# Side-chain replacements in a minibinder against a Thermogladius SWIM-type domain-containing protein

Target sequence: MSTAGYCSARDSIRKVLEVSKTVGVVDEQALRRFVKVNVQGADLNTWVYMGPSGDYVIVPGVFCSCSDFTIRVVGRREKCYCKHLVEQVLSEKRGLYRVVDLGSFDEYVKILNEVFTQNLTSTLRKKLYTR

Starting minibinder: RVYVVLPPSATPEQAEAFRRLVERMKENARRQLARHGRDVAEDEIDAFAVIDPEGGPLLGLALREDGEEQWASGFPVEDGEVSEEAVERLRRR

Computed backbone of the complex, before any changes:
Amino acid sequence: MSTAGYCSARDSIRKVLEVSKTVGVVDEQALRRFVKVNVQGADLNTWVYMGPSGDYVIVPGVFCSCSDFTIRVVGRREKCYCKHLVEQVLSEKRGLYRVVDLGSFDEYVKILNEVFTQNLTSTLRKKLYTR
Amino acid sequence: RVYVVLPPSATPEQAEAFRRLVERMKENARRQLARHGRDVAEDEIDAFAVIDPEGGPLLGLALREDGEEQWASGFPVEDGEVSEEAVERLRRR
Repeated sequence: MSTAGYCSARDSIRKVLEVSKTVGVVDEQALRRFVKVNVQGADLNTWVYMGPSGDYVIVPGVFCSCSDFTIRVVGRREKCYCKHLVEQVLSEKRGLYRVVDLGSFDEYVKILNEVFTQNLTSTLRKKLYTR
Repeated sequence: RVYVVLPPSATPEQAEAFRRLVERMKENARRQLARHGRDVAEDEIDAFAVIDPEGGPLLGLALREDGEEQWASGFPVEDGEVSEEAVERLRRR
């Protein structure tokens, strides 16, 4: 495990996959909090974790907007991933995630903006609860 | 700094929307770092969005430090630019 100060995208993806194979007990309720976000049928490699403490934008294996990623991966360069990146892989493998197919790029941008400004995307939550 | 690398088919409107999105991503990170006791000036953190036709958008952050390179997950930055090598690996081809 390198502490050289950064990880390439391929290194991060590989490490997340490796850790996902050896992780022990996993909270399956947390795995159900992942949403894969498509736009007009196109896969944009973008997921959202909708959790009790807030919503996070996820690019599988590469990026998470949560504080653990921001502080320990980006700020301190202590590791190449946060727990949400590992949980995303497990959620995908076990089929526990939900899929939302957005009608426009504007909706996609709006959802990500809500996460980055408010740590919560009411737009996405409303779509998932059909309310 | 905000870096956005888009495929040739991106409209100017889409490009502007992504630039604003990446700026907000950067500010979100600065707020989180500040809450954890890490004050990071606006010019000490870079943010990226690279649209990879094969794998979709990649988002990244990097802190600037004394030295030549900063990383956000996946991309080195050299002299204020995203590494040409990293872009080549992720471009539309």

The site on the SWIM-type domain-containing protein was broad and largely nonpolar. The first helix of the 93-residue binder ran from target Phe105 past Leu112 and Phe116 to Thr70 and Ile71. Its third strand lay across target Leu44, Val59, Phe63 and Val74, and the following loop reached target Tyr6, Cys7 and Arg77. All structures and binding effects here are computed estimates that await experimental confirmation.

Each mutant was compared with its parent, the best design up to that point.

## 1. Methionine in place of Arg31, lysine in place of Gln32

These replacements in the first helix were predicted to leave binding essentially unchanged. Met31 gave up the arginine's hydrogen bond to the backbone of target Phe116, but binder Asn28 gained one there, perhaps compensating. Lys32 kept the bond to the target's Ser65 backbone and traded that to Ser67 for one to Asn119. The starting design remained the parent.

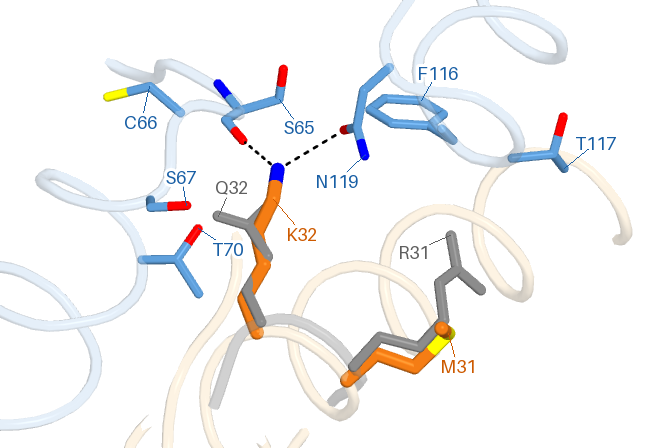
Methionine in place of Arg31 and lysine in place of Gln32 near target Ser65, Ser67, Phe116 and Asn119, with old side chains gray, new ones orange and target residues blue. In every panel, a dashed line is a polar contact in that particular model; a bond that most other predictions lack is treated as absent in the text.

## 2. Valine in place of Leu59, tyrosine in place of Trp71

Carrying these replacements, the binder was predicted to be no different from the parent. The shorter strand residue still reached target Val59 and Phe63, and the smaller loop ring still met target Tyr6. Each preserved the character of its contact, and neither was kept.

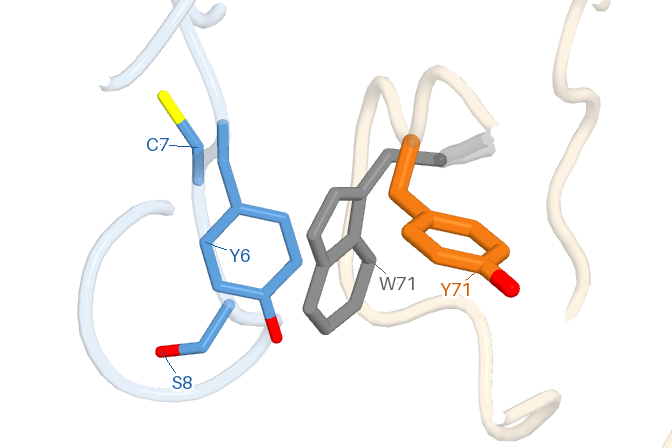
Tyrosine in place of Trp71, with target Tyr6, Cys7 and Ser8.

## 3. Serine in place of Gln14, lysine in place of Arg31

The computed consequence of this pair was weakened binding. Ser14 settled against target Phe105, which the glutamine had only grazed, but Lys31 lost the hydrogen bond to the target's Phe116 backbone. Positive charge alone did not reproduce arginine's contact, and this time binder Asn28 did not step in. That may explain the rejection, although the serine could have contributed.

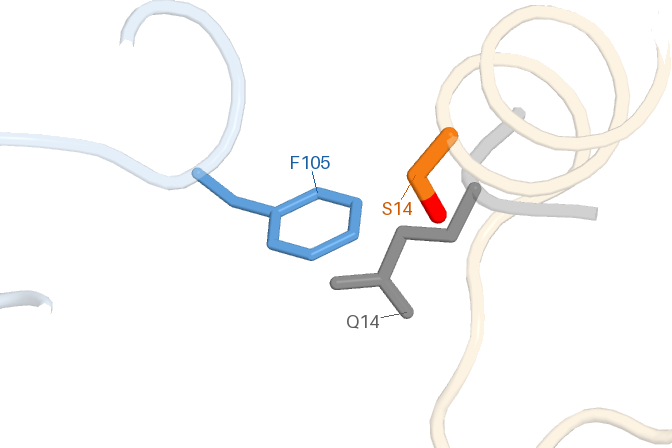
Serine in place of Gln14, with target Phe105.

## 4. Valine in place of Pro57, serine in place of Ala72

Together these replacements strengthened predicted binding. Pro57, in the third strand, had rested against target Leu44, whereas valine made a backbone-to-backbone hydrogen bond with it and reached target Tyr108. Valine has the amide hydrogen that proline lacks, and its branched shape suits a strand. In the loop, Ser72 gained contact with target Val74, while binder Leu63 and Gln70 lost hydrogen bonds to target Arg77. Either replacement could have supplied the benefit, and both passed into the new parent.

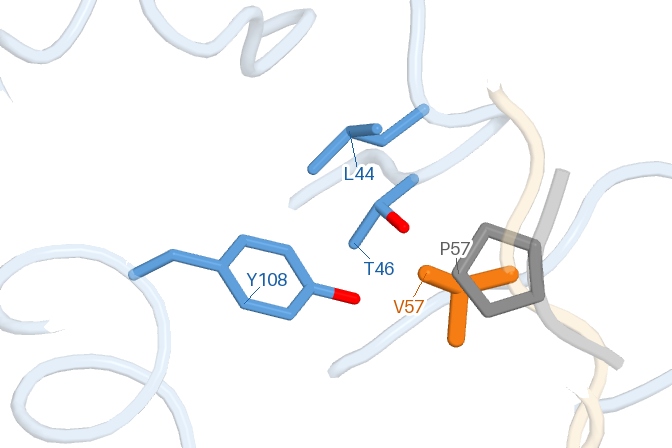
Valine in place of Pro57, with target Leu44, Thr46 and Tyr108.

## 5. Arginine in place of Gln70, proline in place of Val77

With these loop replacements, the binder was expected to match the parent. Arg70 lay against target Arg77 as the glutamine had, and binder position 77 made no lasting contact in either form. The parent was retained.

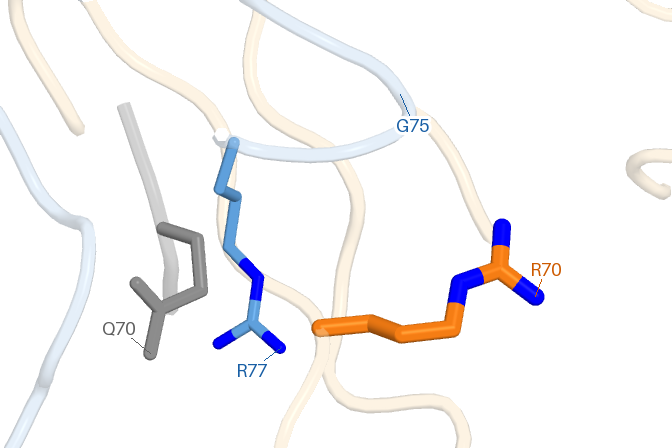
Arginine in place of Gln70 near target Gly75 and Arg77, with the old binder superimposed on the new pose.

## 6. Tyrosine in place of both Arg31 and Val57

The predicted consequence of the two tyrosines was greatly weakened binding. Tyr31 lost the bond to the backbone of target Phe116. Tyr57 touched target Leu44, Asn45 and Val59 and hydrogen-bonded to Tyr108, but gave up the backbone pairing with Leu44. Binder Gly74 also lost its backbone bond to target Cys7. New ring contacts apparently could not repay these losses, and both replacements were discarded.

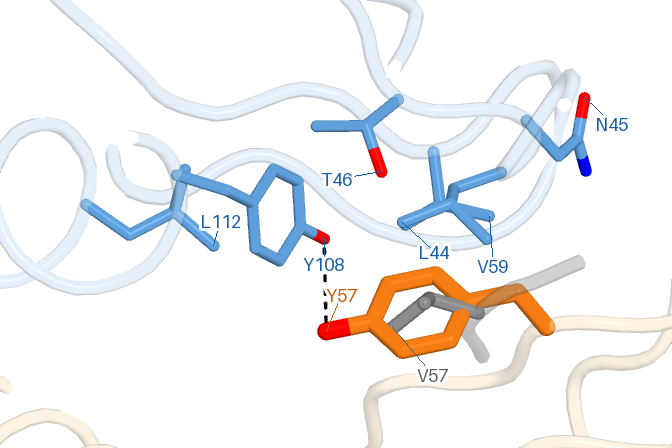
Tyrosine in place of Val57, with target Leu44, Asn45, Val59 and Tyr108.

## 7. Aspartate in place of Glu65, glycine in place of Gln70

Shortening these loop residues left computed binding about the same. Asp65 preserved the salt bridge to target Arg77, while Gly70 lost contact with it, suggesting that the glutamine had contributed little. Neither was carried forward.

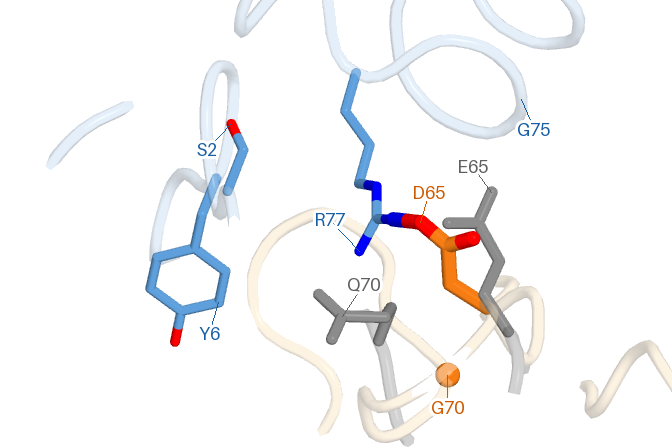
Aspartate in place of Glu65 and glycine in place of Gln70, with target Tyr6, Gly75 and Arg77.

## 8. Arginine in place of Gln70, proline in place of both Ser73 and Val77

Carrying all three, the modelled binder was probably no different from the parent. Ser73 had only skimmed the surface, whereas the proline ring nestled against target Cys7, Val73 and Cys80. Arg70 stayed beside target Arg77, and Pro77 made no stable contact. The closer fit brought no evident gain, so the parent stood.

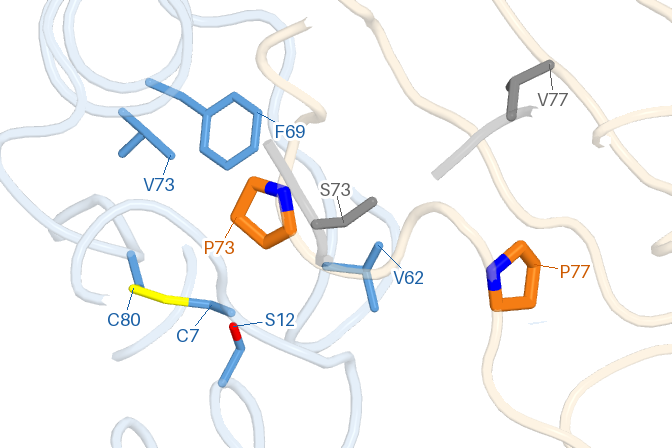
Proline in place of Ser73 and Val77, with target Cys7, Phe69, Val73 and Cys80.

## 9. Serine in place of Ala17, histidine in place of Gln32

The computed result of these helix replacements was preserved binding. Ser17, like alanine, only brushed target Val109. His32 stayed against target Ser67 and Thr70 without the glutamine's hydrogen bonds to the Ser65 and Ser67 backbone, so those bonds seemed dispensable. The mutant was set aside.

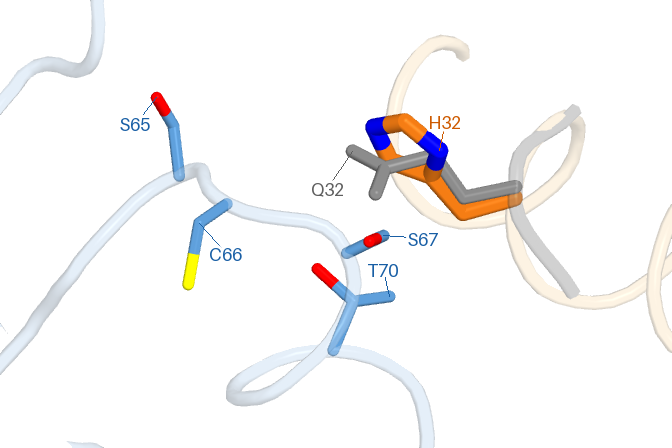
Histidine in place of Gln32, with target Ser65, Ser67 and Thr70.

## 10. Leucine in place of Val50, arginine in place of Gln70, proline in place of Val77

This combination was predicted to leave binding unchanged. Leu50, in the second strand, and Pro77 did not engage the target, while Arg70 brought its positive charge close to target Arg77. Binder Val57 slipped off target Tyr108, and binder Gly74 lost its bond to target Cys7, without apparent cost. Nothing was kept.

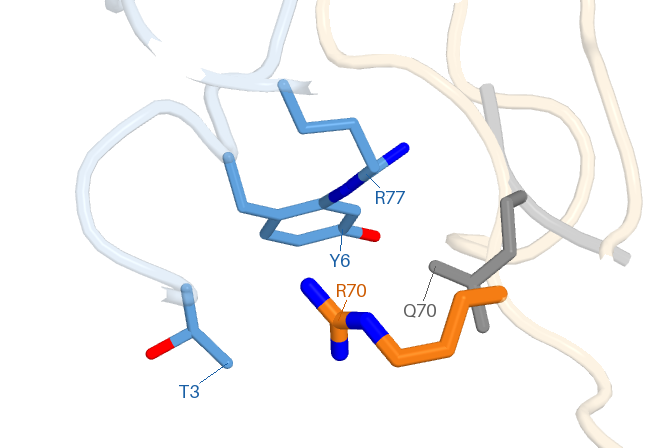
Arginine in place of Gln70, with target Thr3, Tyr6 and Arg77.

## 11. Valine in place of Ile51, glutamine in place of Glu65

With this pair, the binder was expected to bind about as well as the parent. The shorter Val51 no longer reached target Phe105, and neutral Gln65 abandoned the salt bridge to target Arg77. Exposed ion pairs often contribute little because water competes for them, which may have applied here. The parent stayed.

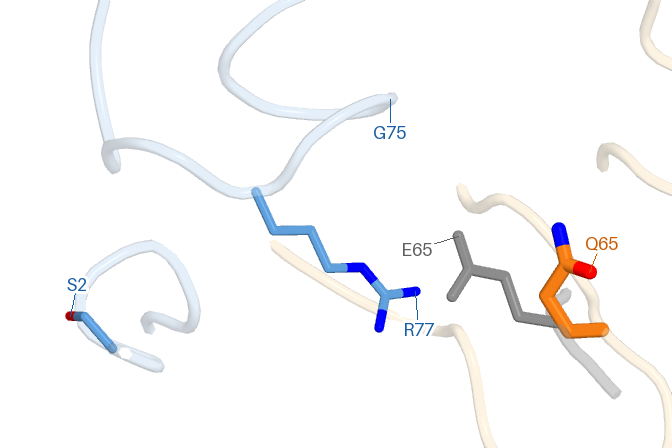
Glutamine in place of Glu65, with target Ser2, Gly75 and Arg77.

## 12. Alanine in place of Gly56, glutamate in place of Arg93

The modelled consequence of these replacements was preserved binding. Ala56 remained at the fringe of the target's Asp43 to Asn45 loop. Reversing the charge of the binder's last residue exchanged contact with target Pro60 for a salt bridge to target Arg10, while binder Val57 lost touch with target Tyr108. Neither replacement was adopted.

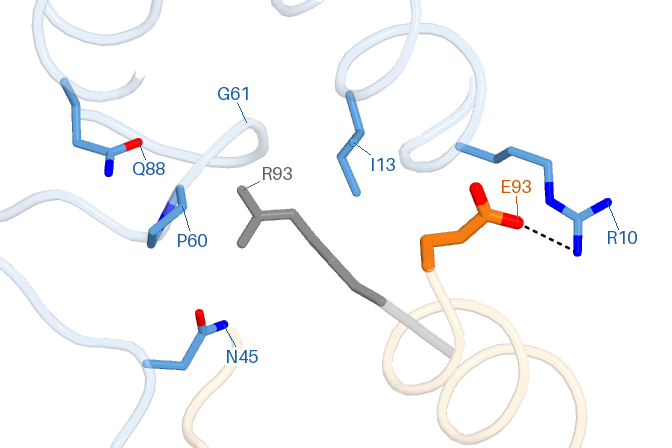
Glutamate in place of Arg93, with target Arg10, Ile13 and Pro60.

## 13. Leucine in place of Ala17, glutamate in place of Leu61, tryptophan in place of Phe75

These three left predicted binding about where it was. Leu17 reached target Asp106 and Val109, while Trp75 lost the phenylalanine's contacts with target Ala9 and Val62. Glu61 still lay against target Phe63 and Val74, presumably through its methylene groups, although a carboxylate poorly matches such a surface. Gains and losses may have cancelled, and the parent was retained.

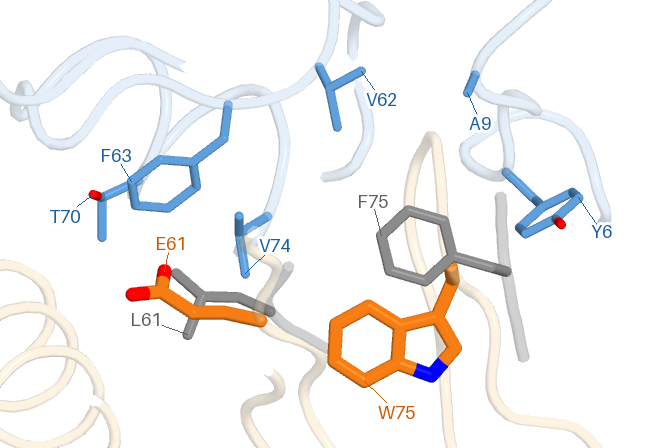
Glutamate in place of Leu61 and tryptophan in place of Phe75, with target Ala9, Val62, Phe63 and Val74.

## 14. Isoleucine in place of Ala49, arginine in place of Gln70, proline in place of Ser73

Carrying these replacements, the design was predicted to be a stronger binder than the parent. Pro73 fitted against target Ser12, Phe69 and Val73, where serine had made only glancing contacts nearby. Arg70 eased away from target Arg77, and Ile49, in the second strand, made no lasting target contact. Binder Val57 gained a backbone hydrogen bond to target Asn45 but left Tyr108, and binder Gly74 lost its bond to target Cys7.

Arg70 and Pro73 had brought no gain alongside Pro77 in mutant 8, so context seemed to matter. Ile49 may have adjusted the binder's internal packing, though the contacts could not establish that. All three entered the new parent.

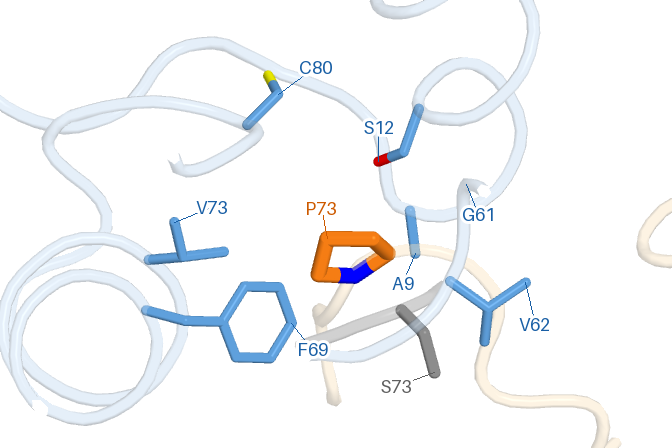
Proline in place of Ser73, with target Ser12, Phe69 and Val73.

## 15. Glycine in place of Ala17, leucine in place of Gly74

The expected consequence of this pair was preserved binding. Gly17 lost a marginal contact with target Val109. Leu74 reached target Phe69, but neighbouring Pro73 withdrew from target Ser12, so the loop seemed merely to redistribute its contacts. Neither replacement was kept.

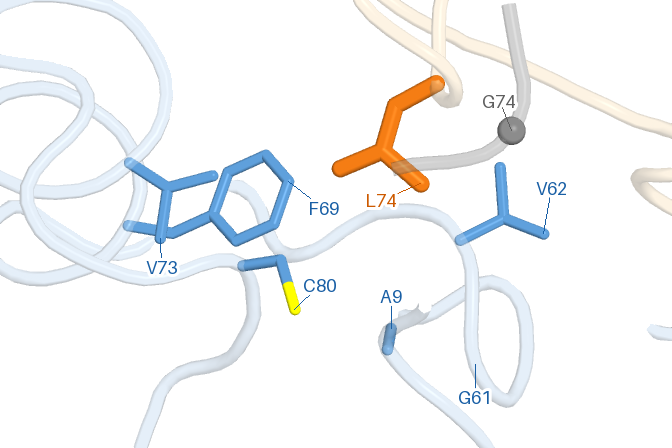
Leucine in place of Gly74, with target Ala9, Phe69 and Val73.

## 16. Leucine in place of both Phe18 and Glu69, lysine in place of Trp71

These replacements left computed binding unchanged. Phe18 had spanned target Phe105, Tyr108 and Val109, whereas leucine held only Phe105. Binder Ile51 and Val57 picked up contacts with target Phe105 and Tyr108, respectively, possibly filling the gap. Lys71 met target Tyr6, and Leu69 stayed out of the interface. The parent stood.

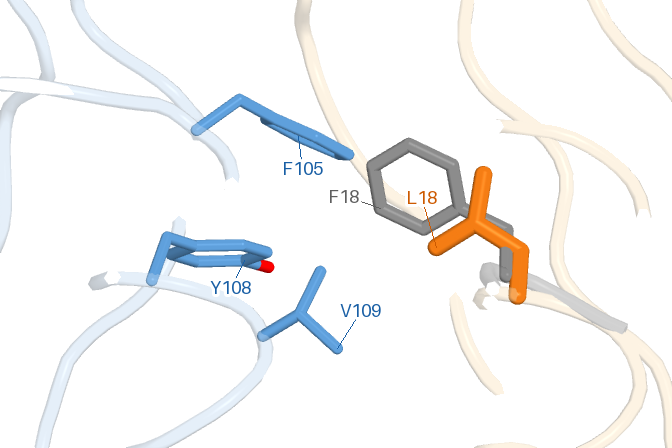
Leucine in place of Phe18, with target Phe105, Tyr108 and Val109.

## 17. Asparagine in place of Leu33, methionine in place of Leu61, tryptophan in place of Arg92

With these three, the design was predicted to bind more weakly than the parent. Polar Asn33 kept contact with target Ile71 but lost Thr70, which Met61 now reached. Trp92 moved onto target Ile13 and Asn45, giving up the arginine's contact with target Pro60 and its salt bridge to target Glu92. Binder Arg38 also came close to the like charge of target Arg76. Any of these changes might have hurt, and the set was rejected.

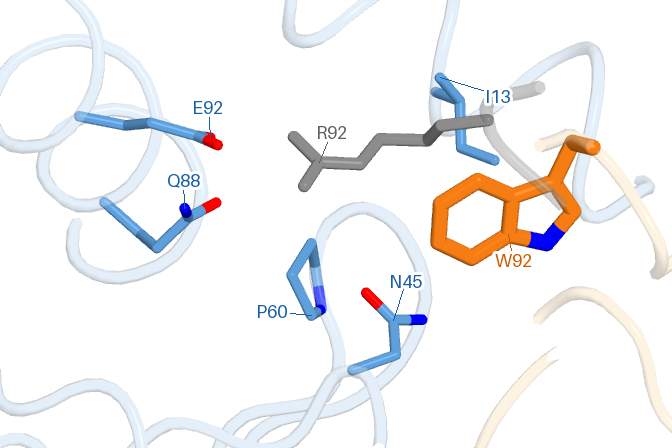
Tryptophan in place of Arg92, with target Ile13, Asn45, Pro60 and Glu92.

## 18. Leucine in place of Asn28, valine in place of Leu59

The computed consequence of this pair was weakened binding. Leu28 still met target Phe116, and binder Val59 still met target Val59 and Phe63, so their own contacts did not explain it. Among several shifts elsewhere, binder Val57 lost its bond to target Asn45 and binder Leu61 left target Val74. The same valine had been tolerated in mutant 2, which cast some suspicion on Leu28, but the parent and partner replacement differed. Both were dropped.

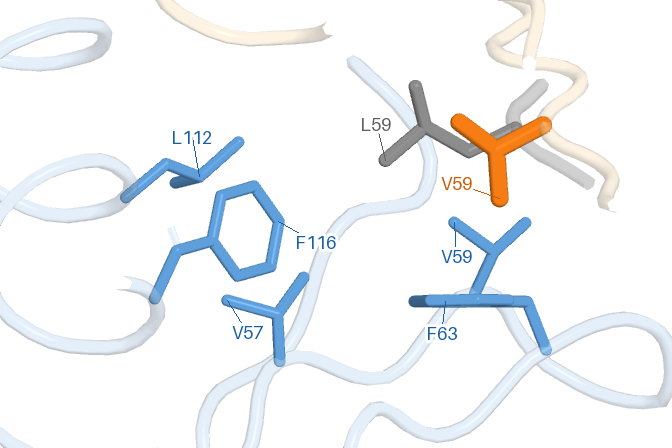
Valine in place of Leu59, with target Val59, Phe63, Leu112 and Phe116.

## The final design and what the target wants

Mutant 14 was the best overall, with far better predicted binding than the start. It carried isoleucine in place of Ala49, valine in place of Pro57, arginine in place of Gln70, serine in place of Ala72 and proline in place of Ser73.

Final sequence: RVYVVLPPSATPEQAEAFRRLVERMKENARRQLARHGRDVAEDEIDAFIVIDPEGGVLLGLALREDGEERWSPGFPVEDGEVSEEAVERLRRR

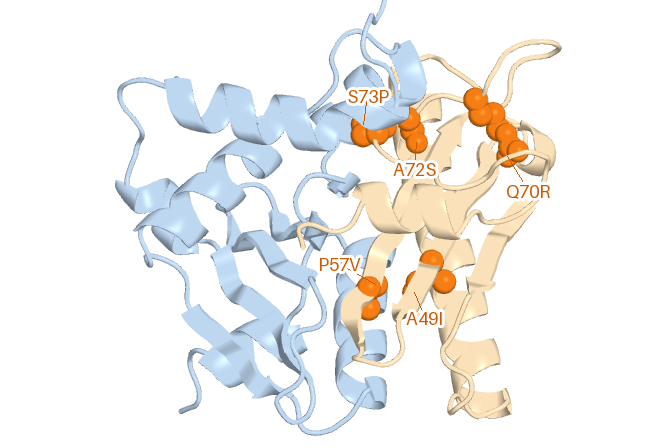
The final complex, with the target pale blue, the binder pale orange and side chains that differ from the start as orange spheres.

The predictions favored a broad nonpolar face. Binder Phe18, Leu21 and Met25 covered the target helix from Phe105 to Phe116, binder Leu33 met target Thr70 and Ile71, and binder Leu59, Leu61 and Leu63 covered target Val59, Phe63 and Val74. Binder positions 21, 25 and 63 were never varied, so their importance rested on structure alone. Around this face, binder Arg24 and Arg31 hydrogen-bonded to target Asn113 and the Phe116 backbone, and binder Arg92 paired with target Glu92.

The favored combinations placed a compact residue capable of backbone pairing at binder position 57, together with serine at 72, and then proline at 73, together with isoleucine at 49 and arginine at 70. Adding or removing salt bridges at binder positions 65 and 93 made little predicted difference. The predictions argued against a bulky ring at 57, leaving the target's Phe116 backbone without a hydrogen-bond partner, and combinations that removed binder Asn28 or both Leu33 and Arg92, though each warning came from replacements made together.